The binder covers a face of the target built from strands and the loops that join them. Greasy side chains sit near the middle of this face, with charged ones of both signs around them. The target is a polymer-forming cytoskeletal family protein from Bacteriovoracales, and the sequence here may be only one domain of it. The binder is a nanobody, a single antibody domain that reaches its target mainly through three loops, CDR1, CDR2 and CDR3. Its residues are numbered straight along the chain.

Every structure and every binding effect below is computed, not measured, and any of them may be wrong.

The target sequence: MAEYIEIKQQEFSFFGKGSSITGKFNLRGTTRLSSSVEGELTMTDSSDLTIETEGQFLGTINCHNVEIHGRFSGKINATGKVTIFPSAFVKGELIARSINIGPGASVNINGHTLEK

The starting binder: EVQLQASGGGLVQPGGSLRLSCAASGISNRFVIYSWYRQAPGKQREVVATIYNERDTDYQDSVEGRFTISRDMAKNTVYLQMNSLKPEDTAVYFCNAEDFLRGGEDYWGQGTQVTVSS

Computed backbone of the complex, before any changes:
Amino acid sequence: MAEYIEIKQQEFSFFGKGSSITGKFNLRGTTRLSSSVEGELTMTDSSDLTIETEGQFLGTINCHNVEIHGRFSGKINATGKVTIFPSAFVKGELIARSINIGPGASVNINGHTLEK
Amino acid sequence: EVQLQASGGGLVQPGGSLRLSCAASGISNRFVIYSWYRQAPGKQREVVATIYNERDTDYQDSVEGRFTISRDMAKNTVYLQMNSLKPEDTAVYFCNAEDFLRGGEDYWGQGTQVTVSS
């Protein structure tokens, strides 16, 4: 009898490169942005959000955790961790439980950390 | 060709109000960050207010509560409503557009003079 591997379905969003999208987004599941997005993005669960190296976001993000490898300008309201990687350009206001900034990142922010 | 036309400056008494306008042409009304800067004689140009989209804004501490940046998407025009003006607000005001999709290229308008004095 052939052996098989059970694969569980996962919620996932991927915004591929080359696209420019505007709007108000309410998303669930692990989300990765490699496109240019303007607007308001709300993660309706605690899934991780990633702005990939080629991704760009202009506007408001409401999330739990976010990793930023690309470009962000605007406001982030995070209930968890914001991680800014060396490749990132970030401008605006960040509210999070913790904010980690990698060496080499281009950052011009007002950061506010929540009490633990 | 990107063009930013700033207007609305003038002479006003302390406590008065002015509204500056910056009409943008040759640039998208999406993925563009607008800012108002000001420069007083002998001082460096400084950012006064920034609007990241229709609603997300940021202000210099000295003007917060007195100035409001806004935009009209249909007219591709950015406004700065300046209330409770003080002599220290006297400066040449410049609008700036940053094209977010082109790696943040900056475009500048001509200045408009604001003078606050008795």

On the target, L58 lies at the heart of the covered surface, with F57, F72 and S73 nearby. Acidic E38 and E40 and basic R71, K75 and K91 supply the charge. In the starting model, the binder's F100 (CDR3) covers much of the greasy area, helped by Y52 (CDR2) and I33 (CDR1). F31 and R30 (CDR1) lie along the strand carrying E38, R55 (CDR2) pairs with E40, D56 (CDR2) hydrogen-bonds to T60, and E98 (CDR3) pairs with K91.

Each mutation below is made on the current lead, which at first is the starting binder.

## R30→T, in CDR1

Give a verdict on R30→T, which swaps a long, positively charged side chain for a short, neutral one: tighter, looser, or same binding?

About the same, by prediction, so the current lead stays as it is. R30 rests against the target's T22 and E38, while T30 keeps only T22. Elsewhere, the binder's D56 gains a contact with target T60 and F100 loses one with target F72. The likely inference is that the arginine's reach to E38 adds little here, even though opposite charges attract.

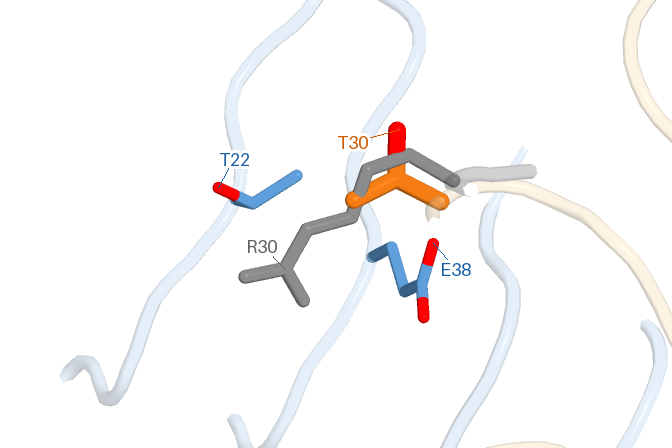
R30→T in close-up, with the old side chain in gray, the new one in orange, and target residues T22 and E38 in blue. The close-ups each come from a single predicted structure, whose polar contacts are dashed; the discussion ignores those that don't recur across predictions.

## N53→T, in CDR2

Does N53→T, a change from a polar amide to a smaller side chain with a methyl group, weaken the interaction between the binder and the target?

No, the interaction is predicted to tighten, and this mutant becomes the current lead. N53 only grazes the target, at E38, G39, L58, G59 and T60. T53 settles against L58 instead. Threonine's methyl group probably suits a leucine neighbor better than asparagine's amide does.

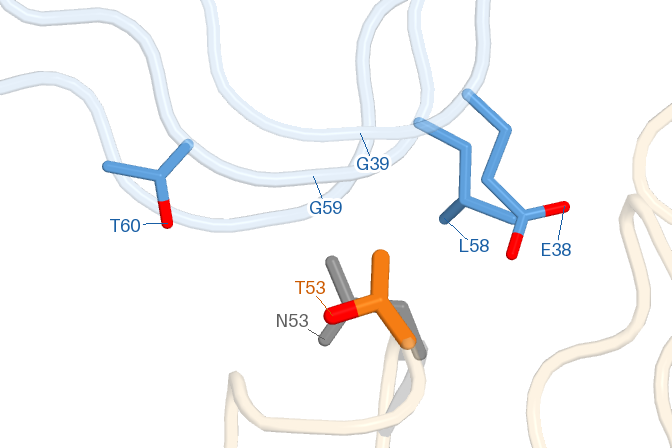
N53→T in close-up, with target residues E38, G39, L58, G59 and T60.

## V32→L, in CDR1

Should the V32→L mutant, which carries a slightly larger greasy side chain between F31 and I33, be considered a downgrade from the current lead?

Yes, a downgrade by prediction, and the current lead keeps V32. Neither side chain does more than brush target L58. The differences lie next door: the binder's F31 gains contact with L58, while R30 loses its salt bridge with target E38. These contacts don't clearly explain the result, since R30→T gave up contact with E38 at little predicted cost.

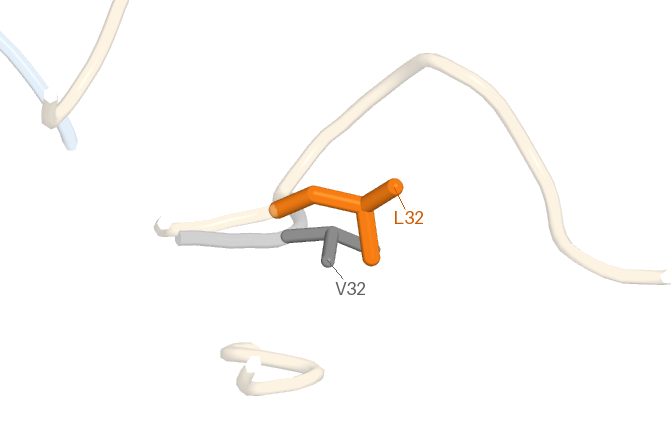
V32→L in close-up, with no target residue near enough to be drawn.

## F100→W, in CDR3

How would F100→W, which trades one aromatic side chain for a larger one, change the interaction with the target?

It would weaken it greatly, according to the model, so F100 remains in the current lead. F100 lies against six target residues: Q56, F57, L58, R71, F72 and S73. With W100, the model can no longer place the binder with confidence, so there are no new contacts to compare. Tryptophan is aromatic too, which makes its extra size a reasonable suspect.

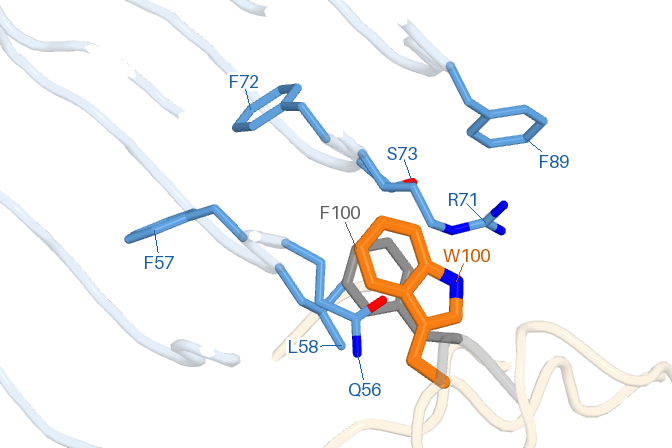
F100→W in close-up, with target residues Q56, F57, L58, R71, F72, S73 and F89.

## E98→N, in CDR3

Give a verdict on E98→N, which replaces an acidic side chain with a neutral, polar one: tighter, looser, or same binding?

Looser, the prediction says, and the current lead holds on to E98. That glutamate forms a salt bridge with the target's K91. N98 has no lasting contact with the target at all. Asparagine carries no charge to offer a lysine, and losing that attraction is the probable reason for the drop.

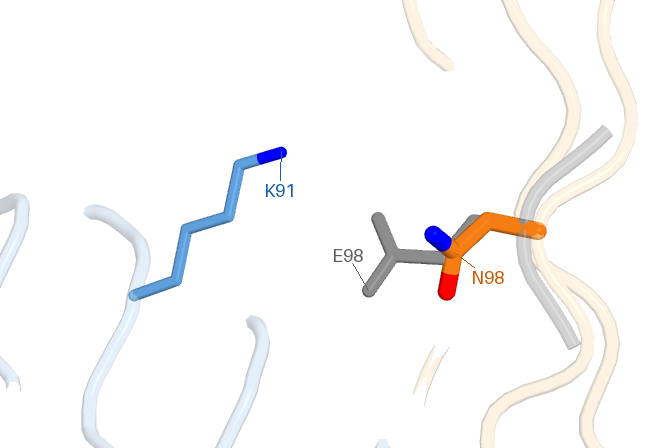
E98→N in close-up, with target residue K91.

## F31→L, in CDR1

Does F31→L, which exchanges an aromatic ring for a smaller greasy side chain, weaken the interaction between the binder and the target?

Yes, it is predicted to weaken it, and the current lead is unchanged. F31 touches target residues S20, S36, V37 and E38, and L31 keeps only S36 and E38. The hydrogen bond from the binder's backbone at this position to E38 survives. In CDR3, E98 gains a salt bridge with target R71, and F100 and G103 gain backbone hydrogen bonds, but F100 loses its contacts with F57 and F72. The smaller side chain probably covers the strand less well.

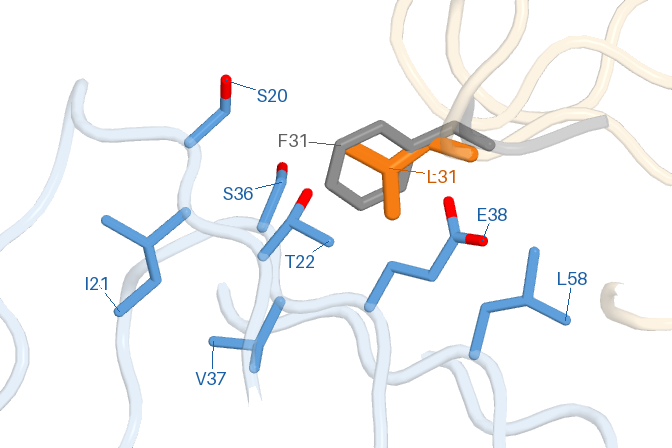
F31→L in close-up, with target residues S20, I21, T22, S36, V37, E38 and L58.

## F100→P, in CDR3

Should the F100→P mutant, with a compact, rigid residue in place of the phenylalanine, be considered a downgrade from the current lead?

Yes, and a large one by prediction, so F100 stays. The phenylalanine's broad contact, from target Q56 to L58 and from R71 to S73, has no counterpart, because the model finds no binding position it trusts for P100. Proline has no aromatic ring with which to cover the greasy patch, and that loss likely matters.

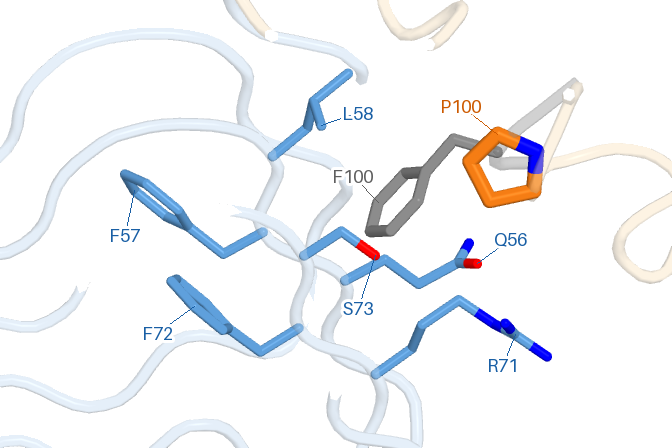
F100→P in close-up, with the variant laid onto the earlier design's pose, and target residues Q56, F57, L58, R71, F72 and S73.

## F100→G, in CDR3

How would F100→G, which removes the side chain altogether, change the interaction with the target?

It would weaken it greatly, the model suggests, and the current lead again keeps F100. Glycine has nothing to lay against target F57, L58 and F72, and the predicted complex loses its well-defined arrangement. Set beside the tryptophan and proline mutants, this suggests that the site needs an aromatic ring, and one no larger than phenylalanine's.

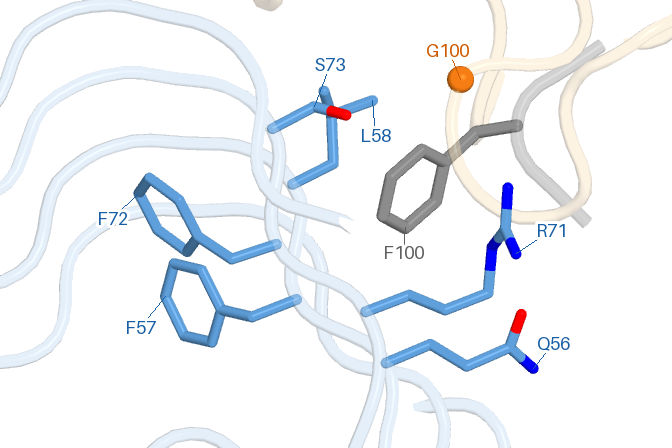
F100→G in close-up, with target residues Q56, F57, L58, R71, F72 and S73.

## I33→Y, in CDR1

Give a verdict on I33→Y, which puts a larger aromatic side chain with a hydroxyl group where a greasy one sits: tighter, looser, or same binding?

Looser, in the model's estimate, so I33 stays in the current lead. I33 touches only the target's L58. Y33 touches L58, S73 and K91, yet the mutant ranks lower, so counting contacts would mislead here. The binder's R30 also loses its contact with target E38. One plausible reading is that the tyrosine's bulk costs more than its new contacts return.

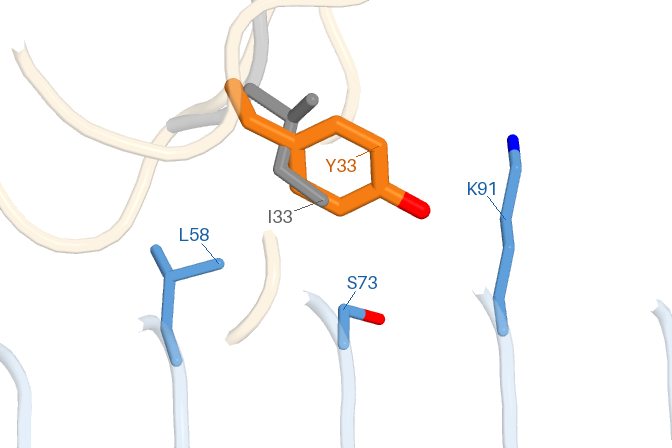
I33→Y in close-up, with target residues L58, S73 and K91.

## T53→L, in CDR2

Does T53→L, a larger and greasier replacement at a position already mutated once, weaken the interaction between the binder and the target?

Yes, a weaker interaction is expected, and T53 is kept. T53 rests on the target's L58. L53 leaves that residue and lies against E38, G39 and G59 instead. A greasy side chain gains little beside a charged glutamate, which may be why this trade doesn't pay.

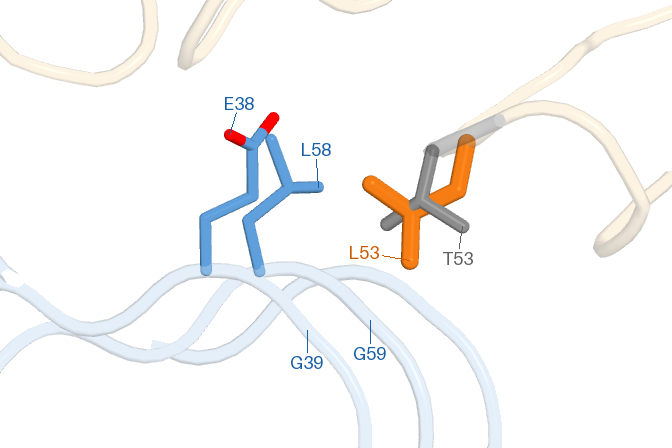
T53→L in close-up, with target residues E38, G39, L58 and G59.

## L101→T, in CDR3

Should the L101→T mutant, whose new side chain is smaller and more polar, be considered a downgrade from the current lead?

Yes, a steep downgrade by prediction, and the current lead retains L101. This is surprising at first, because L101 only skims target residues S36 and Q56. Even so, with T101 the model loses confidence in how the binder sits. Such slight contacts can't explain so large a drop. The leucine may instead help hold CDR3 in shape, but that is a guess.

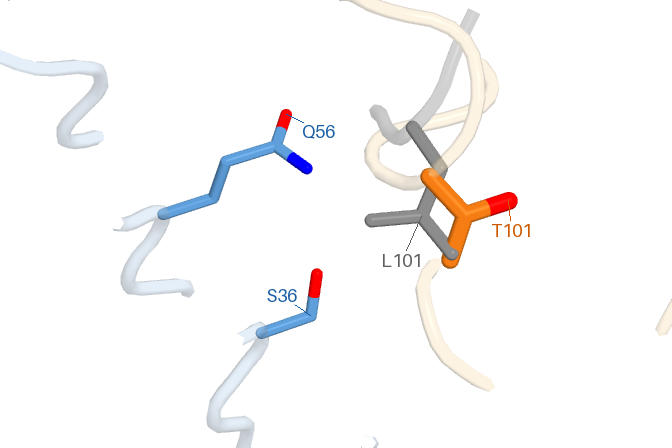
L101→T in close-up, with target residues S36 and Q56.

## D58→S, in CDR2

How would D58→S, which replaces an acidic side chain with a small, neutral one, change the interaction with the target?

It would strengthen it, by prediction, and the mutant becomes the current lead, now carrying T53 and S58. D58 has no lasting contact with the target, and S58 only grazes E93. The binder's R30 even loses its contact with target E38. A likely reason is charge: aspartate and glutamate are both negative, so removing the aspartate may ease a repulsion near E93.

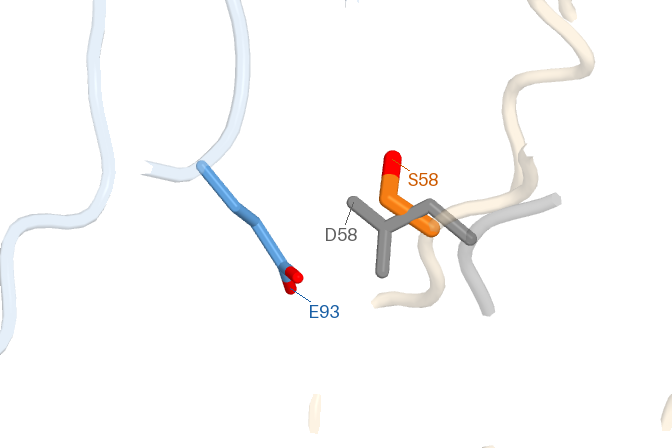
D58→S in close-up, with target residue E93.

## D56→T, in CDR2

Give a verdict on D56→T, which gives up another negative charge for a neutral side chain with a methyl group: tighter, looser, or same binding?

Tighter, and by a wide margin in the prediction, so T56 joins T53 and S58 in the current lead. D56 touches target G59 and makes two hydrogen bonds to T60, one to its backbone and one to its side chain. T56 gives up the backbone bond but keeps the other, and it touches G74 and K75 as well as G59. The wider contact probably helps, though it hardly seems enough to explain so large a gain.

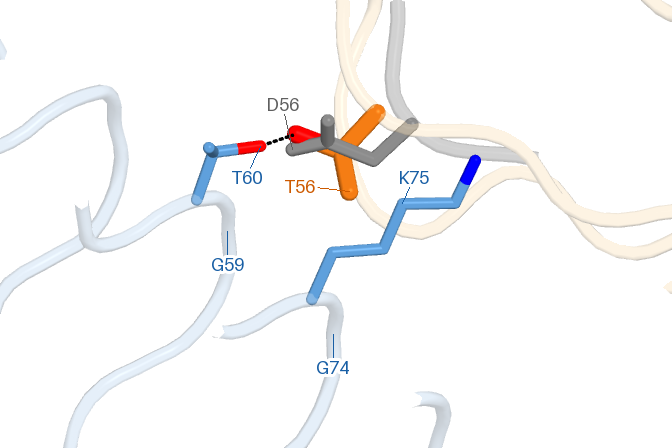
D56→T in close-up, with target residues G59, T60, G74 and K75.

## R30→H, in CDR1

Does R30→H, which swaps the arginine for a shorter, ring-shaped polar side chain, weaken the interaction between the binder and the target?

No, the interaction is predicted to be essentially unaffected, and the current lead keeps R30. The arginine now touches target T22 and E38 and forms a salt bridge with E38, where H30 makes a single hydrogen bond to E38. The binder's E54 also no longer sits close to that like-charged glutamate, which may help balance the loss. As with R30→T, this position looks tolerant.

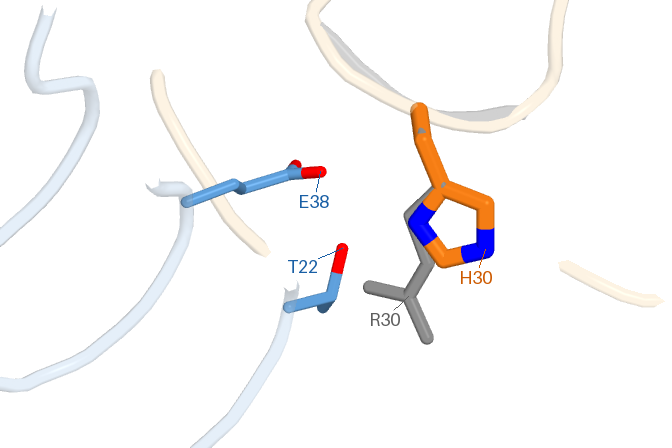
R30→H in close-up, with target residues T22 and E38.

## Y52→N, in CDR2

Should the Y52→N mutant, which has a small polar side chain in place of a large aromatic one, be considered a downgrade from the current lead?

Yes, a severe downgrade by prediction, so Y52 remains. The tyrosine lies across the target's L58, S73 and G74. With N52, no reliable placement of the binder emerges. Asparagine is too small and too polar to replace an aromatic ring over L58, which is the probable cause.

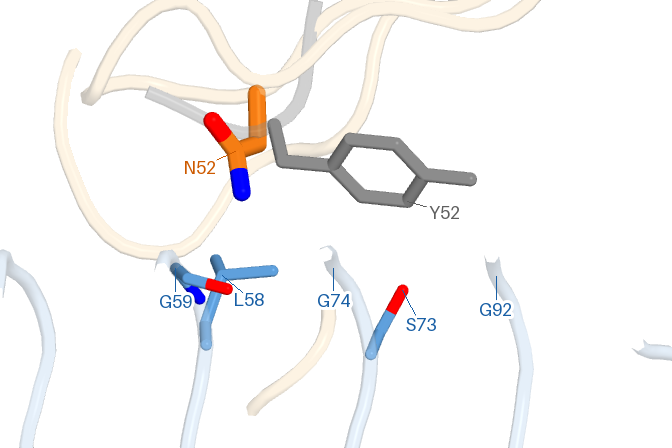
Y52→N in close-up, with target residues L58, G59, S73, G74 and G92.

## S58→A, in CDR2

How would S58→A, which removes only a hydroxyl group, change the interaction with the target?

It likely wouldn't change it, and S58 stays in the current lead. S58 skims the target's K75 and E93, and A58 skims K75 alone. The serine's hydroxyl therefore seems to matter little. This fits the idea that the earlier gain at position 58 came from losing aspartate's charge, not from anything special about serine.

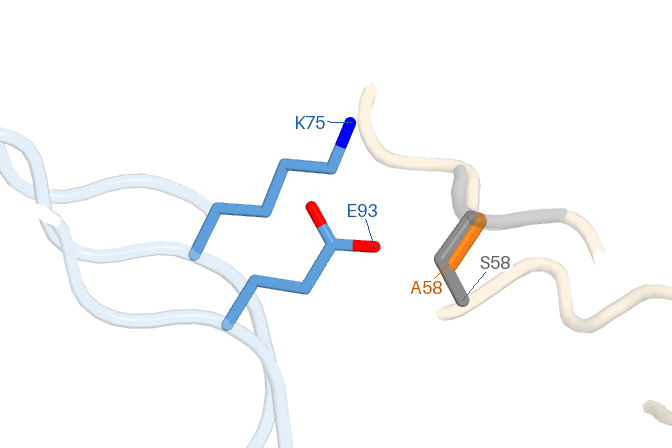
S58→A in close-up, with target residues K75 and E93.

## R55→M, in CDR2

Give a verdict on R55→M, which replaces a charged side chain with a long, uncharged one: tighter, looser, or same binding?

About the same, as far as the model can tell, and R55 is kept. R55 lies against the target's E40, its opposite in charge, while M55 only brushes it. The attraction between the two charges apparently contributes little at this spot.

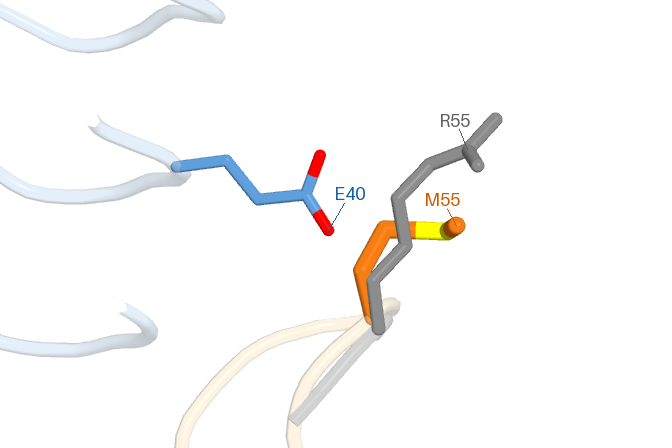
R55→M in close-up, with target residue E40.

## G103→Q, in CDR3

Does G103→Q, which adds a long polar side chain where there was none, weaken the interaction between the binder and the target?

No, but it isn't predicted to strengthen it either, so the current lead keeps G103. The glycine barely meets target R71. Q103 forms a hydrogen bond to R71 and rests against both R71 and F89. These contacts look like an improvement, and nothing in them explains why the predicted binding stays level.

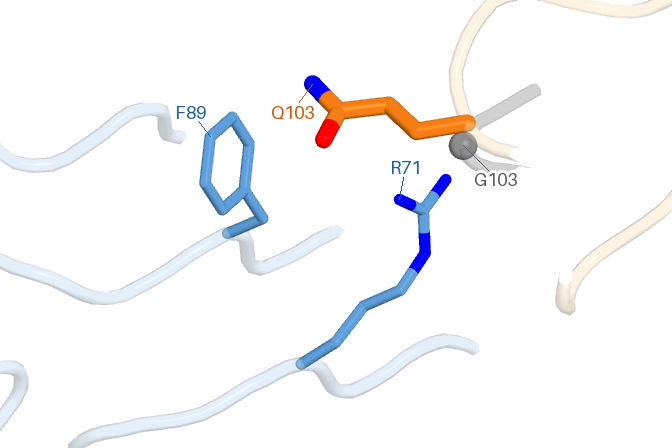
G103→Q in close-up, with target residues R71 and F89.

## T53→I, in CDR2

Should the T53→I mutant, which swaps threonine for a greasier side chain of similar shape, be considered a downgrade from the current lead?

Yes, a drastic one by prediction, and T53 stays. The threonine lies against target E38 and L58, but with I53 the model cannot settle on a dependable pose. Isoleucine is a little larger and lacks the hydroxyl group. Either difference might matter beside a charged glutamate, though the contacts don't show which.

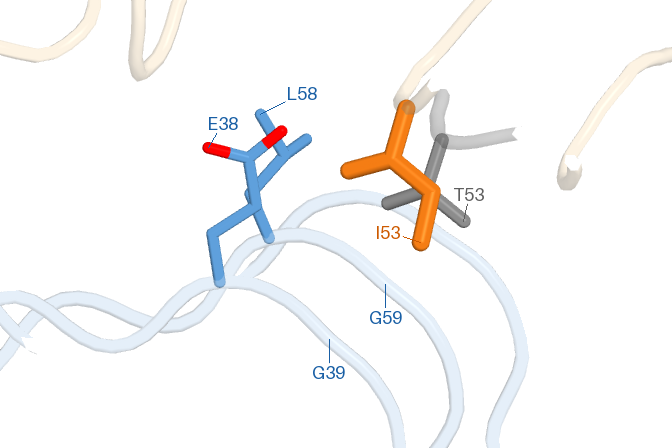
T53→I in close-up, with target residues E38, G39, L58 and G59.

## The best design and what this target wants

The overall best is the starting binder with three mutations, N53→T, D58→S and D56→T, and it is predicted to bind far more tightly than the start.

The best design's sequence: EVQLQASGGGLVQPGGSLRLSCAASGISNRFVIYSWYRQAPGKQREVVATIYTERTTSYQDSVEGRFTISRDMAKNTVYLQMNSLKPEDTAVYFCNAEDFLRGGEDYWGQGTQVTVSS

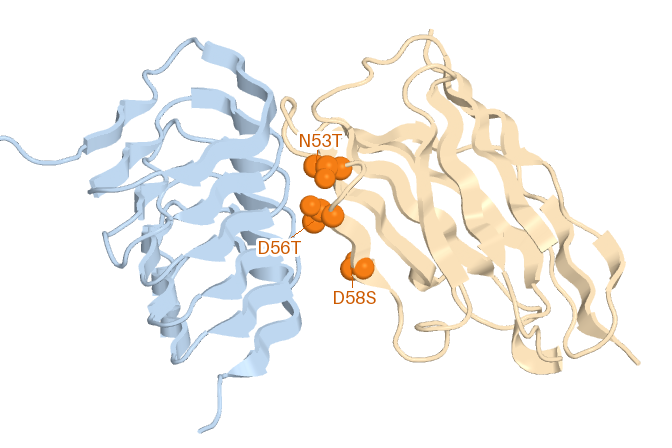
The whole final complex, with the target in pale blue, the binder in pale orange, and the side chains that differ from the start as orange spheres.

The predictions favor a binder that covers the target's greasy center with well-fitted aromatic rings. Phenylalanine at 100 is the clearest case: a larger ring, a proline and a glycine all fare far worse. Tyrosine at 52 also appears essential, at least compared with asparagine. Around them, phenylalanine at 31 is favored over leucine, isoleucine at 33 over tyrosine, and valine at 32 over leucine. Leucine at 101 is strongly favored over threonine despite its slight contact with the target, so a residue can matter without touching much.

In CDR2, the predictions favor small, neutral side chains. Threonine does better at 53 than asparagine, leucine or isoleucine, so simply adding grease there is unwise. Threonine at 56 is strongly favored over aspartate. At 58, serine improves on aspartate and alanine matches serine, which points to avoiding a negative charge near the target's E93.

Charge helps in some places only. Glutamate at 98, facing the target's K91, is worth keeping over asparagine. The arginines at 30 and 55 face the target's acidic E38 and E40, yet neutral replacements, or histidine at 30, rank about level. Position 103 is tolerant too, since glutamine adds contacts there without a predicted gain.

What the predictions warn against is extra bulk at 33, 53 or 100, loss of the rings at 52 and 100, and trust in contact counts alone. Each mutation was tried only on the lead of its moment, so its effect could differ in another background.